Interviewer: The target is a type II toxin-antitoxin system HicB family antitoxin from the Terrabacteria group: MLTRDQYLKIPYVLVIESVPGPDGEWCRRASFPEVPGAVAEAESAIEAMDVAEERRVKIILDWLDAGIPVPVPRPPLES

The starting nanobody, numbered sequentially like the target, is: QVQLQESGGGLVQPGGSLRLSCAASGRTDSINSSSWFRQAPGKEREFVAVAFAGNGRTFYADSVQGRFTVSRDDAKNTVYLQMNSLKPEDTAVYYCAILAIDSYGTSSFYWGQGTQVTVSS

The predicted pose of the binder on its target:
């Protein structure tokens, strides 16, 4: 069983992409597909990543506090 | 606000089956996970099963693995728990719990009021 700190450090996949914003302007979207809801859009990639990270942390803590198993990436076959 | 209504509980003999339903109503922006917990008299609430959004992963407590199946019907905003091969130790109040994400990215847990399942000969 991982500690809370270890759960927060799990190396989930981070996806960065360009998407149309509300005005049709380009925005950056950061998401963690393995943690649904950990997604953010911003004009800069760094800002989108920071917000998505904050949402990832909160979601993981919400799961842990409720006693729901936190999904972890499948480890490599040798590890 | 999200409101959850469990149904499908009741009295059943050992070896029997029940299907619990949990209907979500009200304002639901995005459902991150749909889960079932249970609490027997004198015990703390324990995790039973979860269905995550996205890739559809499910997890089960060891005590119900292979006997219980959680599933979702997104069109009805409903989660189900199919309980087979029921045992007296499965007797408990079963609670539905949903983690929902609003349009601002804020997550909140919502809990149902529970439905009684009694397994007795």
């Amino acid at each position: 069983m991982l500690t809370r700190d270890q759960y927060l450090k799990i190396p989930y996949v981070l996806v960065i992409e360009s998407v149309p914003g509300p005005d049709g302007e380009w925005c950056r979207r950061a998401s963690f597909p393995e943690v649904p809801g950990a997604v953010a859009e911003a004009e800069s990639a760094i800002e989108a990543m920071d917000v998505a990270e904050e949402r990832r942390v909160k979601i993981i803590l919400d799961w842990l506090d409720a006693g729901i198993p936190v999904p972890v990436p499948r480890p490599p076959l040798e590890s | 606000q999200v409101q959850l209504q469990e149904s499908g509980g009741g009295l059943v003999q050992p070896g029997g089956s029940l299907r619990l339903s949990c209907a979500a109503s009200g304002r639901t922006d995005s459902i991150n996970s749909s889960s079932w917990f249970r609490q027997a008299p004198g015990k703390e609430r324990e995790f039973v099963a979860v269905a995550f959004a996205g890739n559809g992963r499910t997890f089960y407590a060891d005590s119900v693995q292979g006997r219980f199946t959680v599933s979702r019907d997104d069109a009805k905003n409903t989660v189900y728990l199919q309980m087979n091969s029921l045992k007296p130790e499965d007797t408990a109040v079963y609670y539905c719990a949903i983690l929902a994400i609003d349009s601002y990215g804020t997550s909140s847990f919502y809990w149902g009021q529970g439905t009684q399942v009694t397994v007795s000969s």

Designer: Every structure and binding outcome here is computed, not measured.

Interviewer: Assume F52L+G105A is introduced. Binder Phe52 packs against target Trp63, Ile68 and Pro71, while Gly105 grazes target Arg55. Is binding predicted to drop?

Designer: Yes, sharply, and no reliable pose emerges. Leucine may cover that hydrophobic patch poorly, or alanine may restrict CDR3.

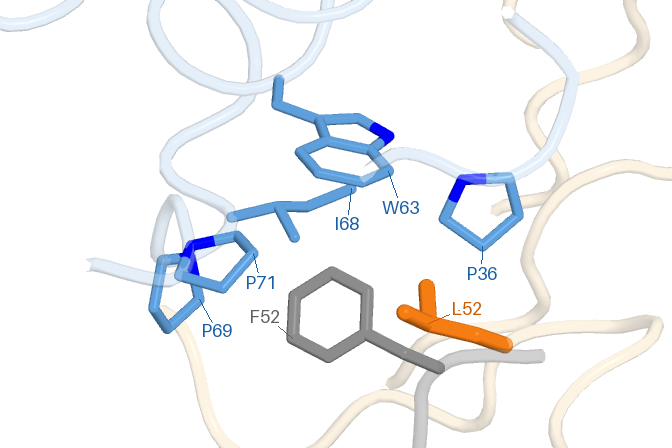
F52L beside target Trp63, Ile68 and Pro71, with the old side chain gray, the new one orange and target residues blue. Throughout, dashed lines are the polar contacts of just the one model drawn; the description keeps to bonds found in a majority of the models.

Interviewer: Characterise the effect of L99W. Binder Leu99 rests on target Asp62 and Trp63.

Designer: Very unfavourable: predicted binding suffers badly. The model cannot place the binder with confidence. Tryptophan's double ring is probably too bulky here.

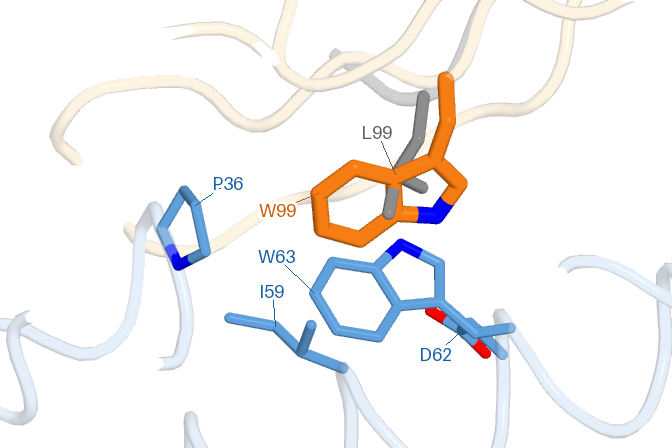
L99W with target Ile59, Asp62 and Trp63.

Interviewer: Is binding impaired by A53H+I101V? Ala53 contacts target Pro36, and Ile101 contacts target Gly37 and Ile59.

Designer: Yes, in the prediction. Val101 keeps both contacts, but His53 only brushes Pro36, which binder Asn32 now packs against. Histidine may fit less snugly, though either mutation could be responsible.

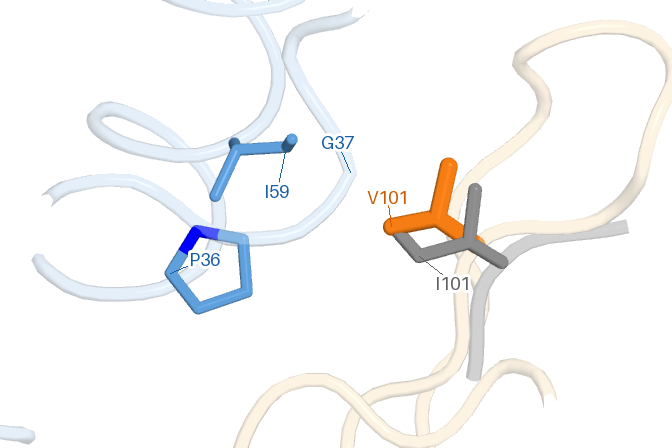
I101V with target Pro36, Gly37 and Ile59.

Interviewer: Is D29F+S108R a gain or a loss? Neither Asp29 in CDR1 nor Ser108 in CDR3 touches the target consistently.

Designer: A predicted gain, so this becomes the parent sequence. Phe29 makes no lasting contact, Arg108 just reaches target Asp62, and binder Ser33 loses its hydrogen bond to target Trp63. The contacts hardly explain it, though added positive charge might suit this acidic target.

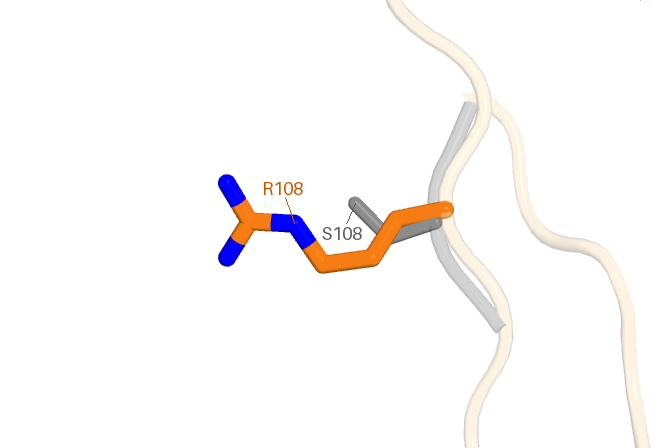
S108R, with no target residue near enough to draw.

Interviewer: Does S35A+F52W make it bind better? Ser35 sits against target Ile68, which Phe52 also covers.

Designer: No, predicted binding is worse. Ala35 retains its contact, while Trp52 trades Ile68 for target Pro69. Binder Ser33 regains its hydrogen bond, but Arg57 loses one to the backbone of target Val72, and Ala53 leaves target Pro36. The larger ring may displace its neighbours.

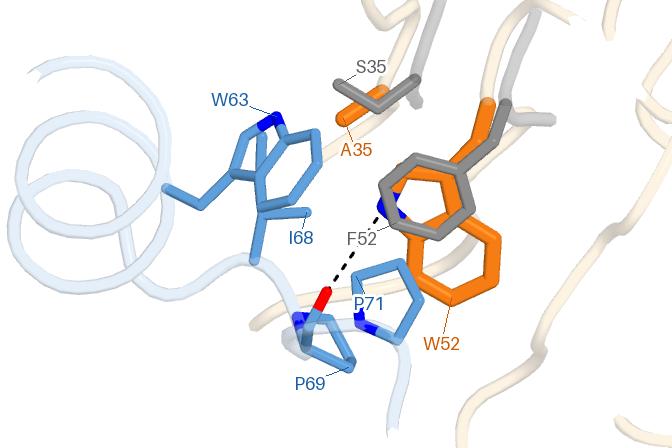
F52W and S35A with target Trp63, Ile68, Pro69 and Pro71.

Interviewer: After S33K+F109T, how well does it bind? Ser33 lightly touches target Trp63 and Ile68; Phe109 packs against target Asp62, Ala66 and Ile68.

Designer: Far less well, by prediction, with no trustworthy pose. Lysine may crowd Trp63, or threonine may be too small and polar for Ile68.

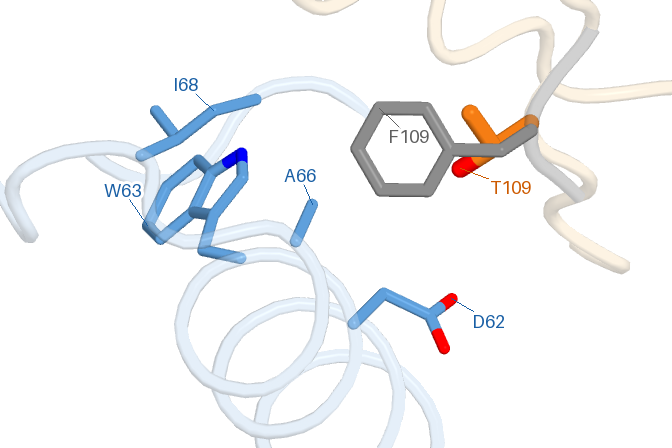
F109T, overlaid on the earlier design's pose, with target Asp62, Trp63, Ala66 and Ile68.

Interviewer: Suppose we introduce F52I+S107E. Phe52 covers its hydrophobic patch, and Ser107 hydrogen-bonds to target Lys58 and Asp62. Is binding predicted to drop?

Designer: Yes, steeply, and the docking is uncertain. Isoleucine lacks the flat aromatic face, and glutamate could repel Asp62. Either might account for it.

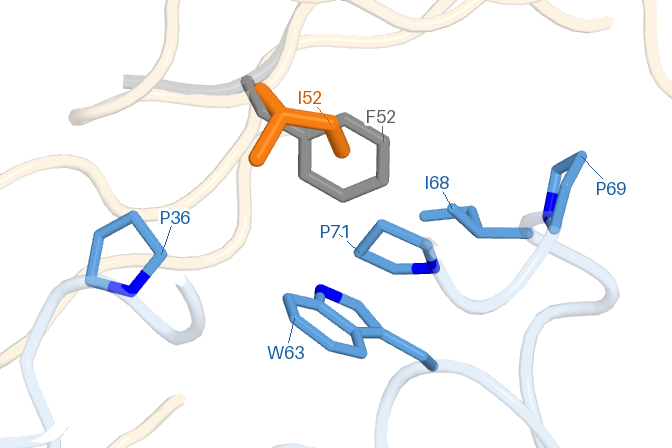
F52I, overlaid on the earlier design's pose, with target Trp63, Ile68 and Pro71.

Interviewer: What is the effect of N55S+I101T? Binder Asn55 has no regular contact; Ile101 lies against target Gly37 and Ile59.

Designer: Neutral: predicted binding is about unaltered, and the parent sequence stays. Neither new residue holds a contact, and binder Ser33 takes over from Asn32 in bonding to target Trp63. Ile101's packing appears dispensable.

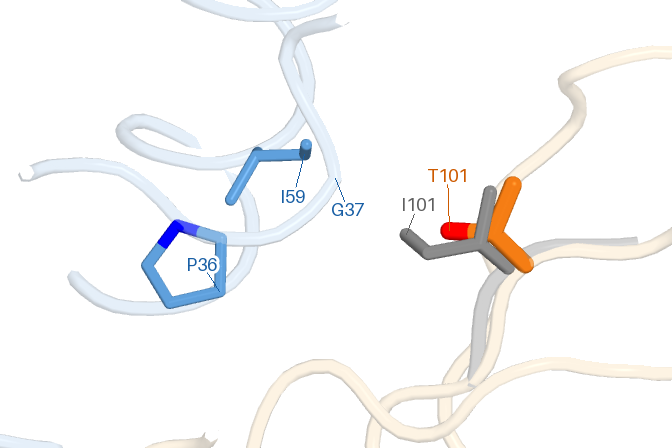
I101T with target Pro36, Gly37 and Ile59.

Interviewer: Does S35L+R57M impair binding? Ser35 touches target Ile68, and Arg57 hydrogen-bonds to the backbone of target Val72.

Designer: Yes, severely in the model, which settles on no dependable pose. Methionine's side chain cannot donate that bond, and leucine may overfill the space beside Ile68.

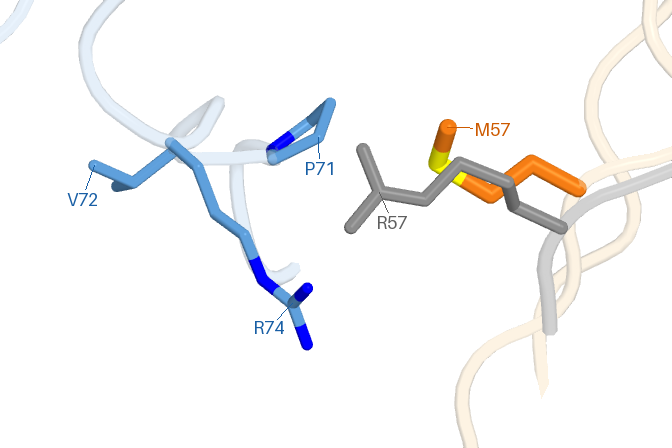
R57M with target Pro71, Val72 and Arg74.

Interviewer: Is F109L a gain or a loss, in your view? Phe109 spans target Asp62, Ala66 and Ile68.

Designer: A predicted gain, and it joins the parent sequence. Leu109 only skims Ala66 and Ile68, so extra contact isn't the explanation. Perhaps a smaller hydrophobic side chain sits more comfortably against this helix.

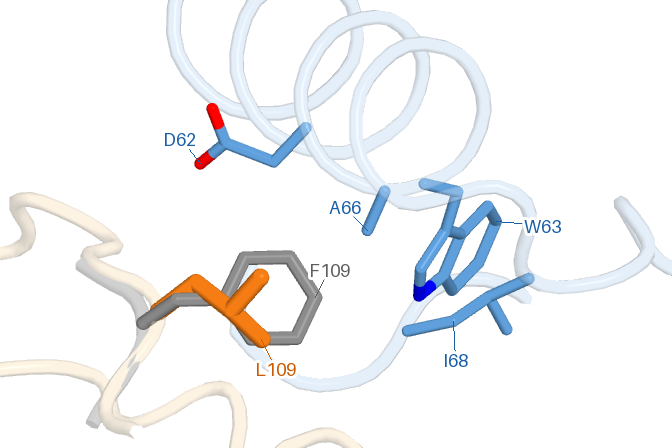
F109L with target Asp62, Trp63, Ala66 and Ile68.

Interviewer: Does I101V+R108F improve binding? Ile101 still meets target Gly37 and Ile59, and Arg108 grazes target Asp62.

Designer: No, modelled binding falls. Val101 keeps only Gly37, and Phe108 makes no stable contact. Lost packing or lost charge could contribute, but the two aren't separated.

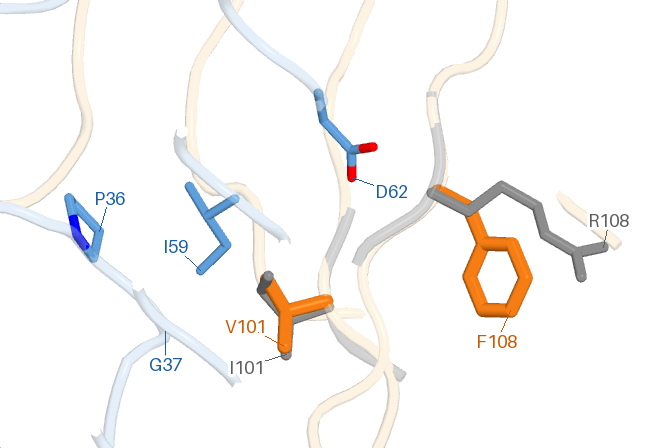
I101V and R108F with target Pro36, Gly37, Ile59 and Asp62.

Interviewer: How well does it bind after L99H+I101T? Leu99 leans on target Asp62 and Trp63, and Ile101 on target Gly37 and Ile59.

Designer: Better than before, by prediction, so both enter the parent sequence. His99 keeps leucine's contacts, reaches Ile59 and hydrogen-bonds to Asp62. Thr101 lets go of the target. Binder Ser33 replaces Asn32 at Trp63, while Asn32 swaps its hydrogen bond to target Pro36 for packing. Histidine plausibly offers a polar partner for Asp62 without tryptophan's bulk, though it never appears without Thr101.

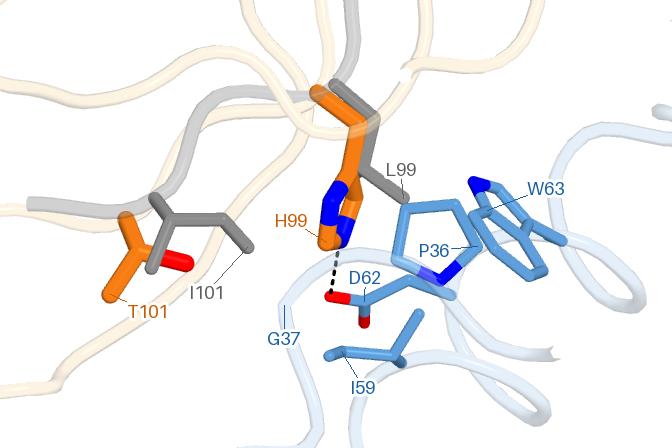
L99H and I101T with target Ile59, Asp62 and Trp63.

Interviewer: Assume F52P+S107P comes next. Phe52 contacts target Trp63, Ile68 and Pro71, and Ser107's backbone bonds to target Lys58. Is binding predicted to drop?

Designer: Yes, heavily. Pro107 keeps that bond and adds packing on target Arg55 and Ile59. But Pro52 abandons the patch, merely brushing target Pro36, and binder Ser33 loses Trp63. Uncovering that hydrophobic surface likely outweighs the additions.

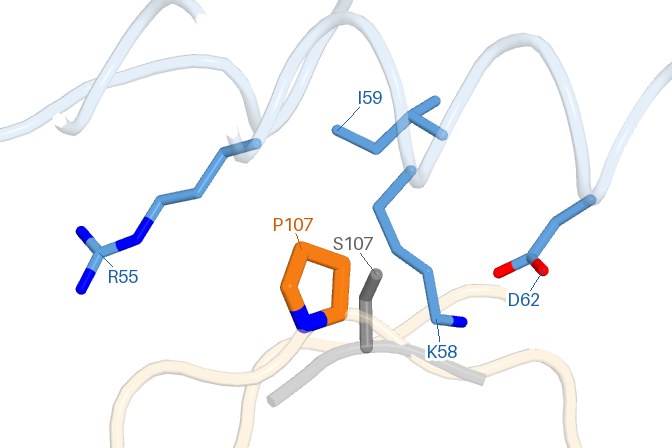
S107P with target Arg55, Lys58, Ile59 and Asp62.

Interviewer: How would you characterise H99L+L109F? His99 packs on target Ile59, Asp62 and Trp63 and bonds to Asp62; Leu109 now rests against target Ile68.

Designer: Strongly unfavourable for predicted binding. Leu99 loses Ile59 and the hydrogen bond, while Phe109 recovers Asp62 and Ala66. Thr101 remains, so it evidently cannot sustain the improvement alone. This supports His99 and Leu109 as a pair.

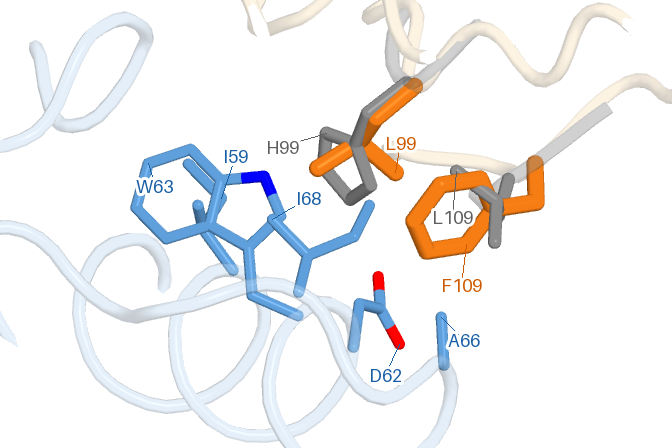
H99L and L109F with target Ile59, Asp62, Trp63, Ala66 and Ile68.

Interviewer: Is binding impaired by F52R+R57K? Phe52 sits on its usual patch, and Arg57 bonds to the backbone of target Val72, close to the like-charged target Arg74.

Designer: Yes, greatly, in the prediction. Arg52 contacts target Pro36, Trp63 and Pro71 and bonds to the backbone of target Pro69, but both it and binder Leu109 lose target Ile68. Lys57 drops the Val72 bond. A charged group probably suits this greasy patch poorly, and lysine may be too short.

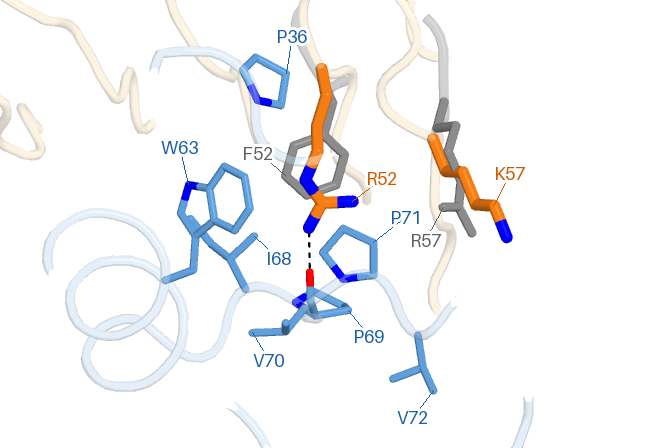
F52R and R57K with target Trp63, Ile68, Pro69, Pro71 and Val72.

Interviewer: Is Y104Q+R108D a gain or a loss? Tyr104 grazes target Arg55, and Arg108 grazes target Lys58 and Asp62.

Designer: Neither; it's predicted to be a wash, so the parent sequence stands. Gln104 still brushes Arg55, Asp108 sits near the like-charged Asp62, and binder Arg57 adds packing on target Pro71. Tolerating a charge reversal weakens the idea that position 108 needs a positive residue.

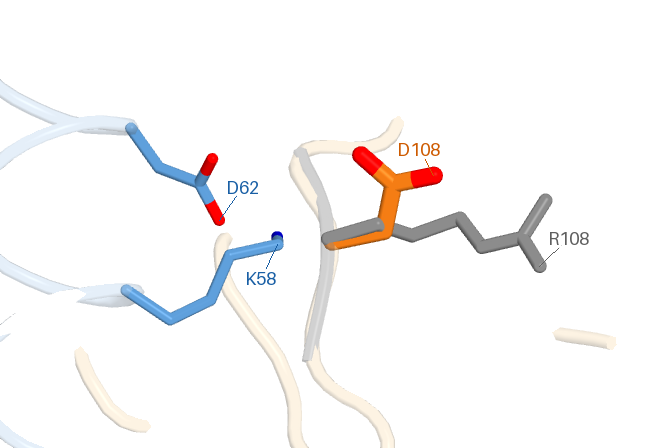
R108D with target Lys58 and Asp62.

Interviewer: Which design is best overall?

Designer: The one from round twelve, carrying D29F+L99H+I101T+S108R+F109L. It has a confidently modelled interface and is predicted to bind far better than the start: QVQLQESGGGLVQPGGSLRLSCAASGRTFSINSSSWFRQAPGKEREFVAVAFAGNGRTFYADSVQGRFTVSRDDAKNTVYLQMNSLKPEDTAVYYCAIHATDSYGTSRLYWGQGTQVTVSS

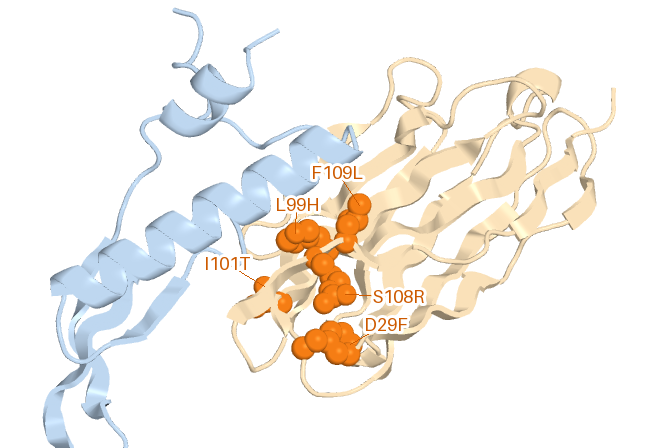
The final complex, with the target pale blue, the binder pale orange and side chains that differ from the start as orange spheres.

Interviewer: What does this target want from a binder?

Designer: The predictions favour hydrophobic cover over target Trp63, Ile68, Pro69 and Pro71, supplied by binder Phe52 with Phe37, Phe47, Val50 and Phe59. Every replacement of Phe52 fares worse, though always alongside another mutation. At binder position 109, they prefer leucine to phenylalanine. At 99, they favour a medium-sized residue that can both pack and hydrogen-bond to target Asp62, as histidine does.

Around that core, the best model has binder Ser33 bonding to target Trp63, Arg57 to the backbone of target Val72, and Ser107's backbone to target Lys58. Binder positions 55, 101, 104 and 108 look more tolerant, although both variants with Val101 lose ground. The predictions argue against tryptophan at 99 and, less certainly, against replacing Arg57 or Ser107 or enlarging residues 33, 35 and 53.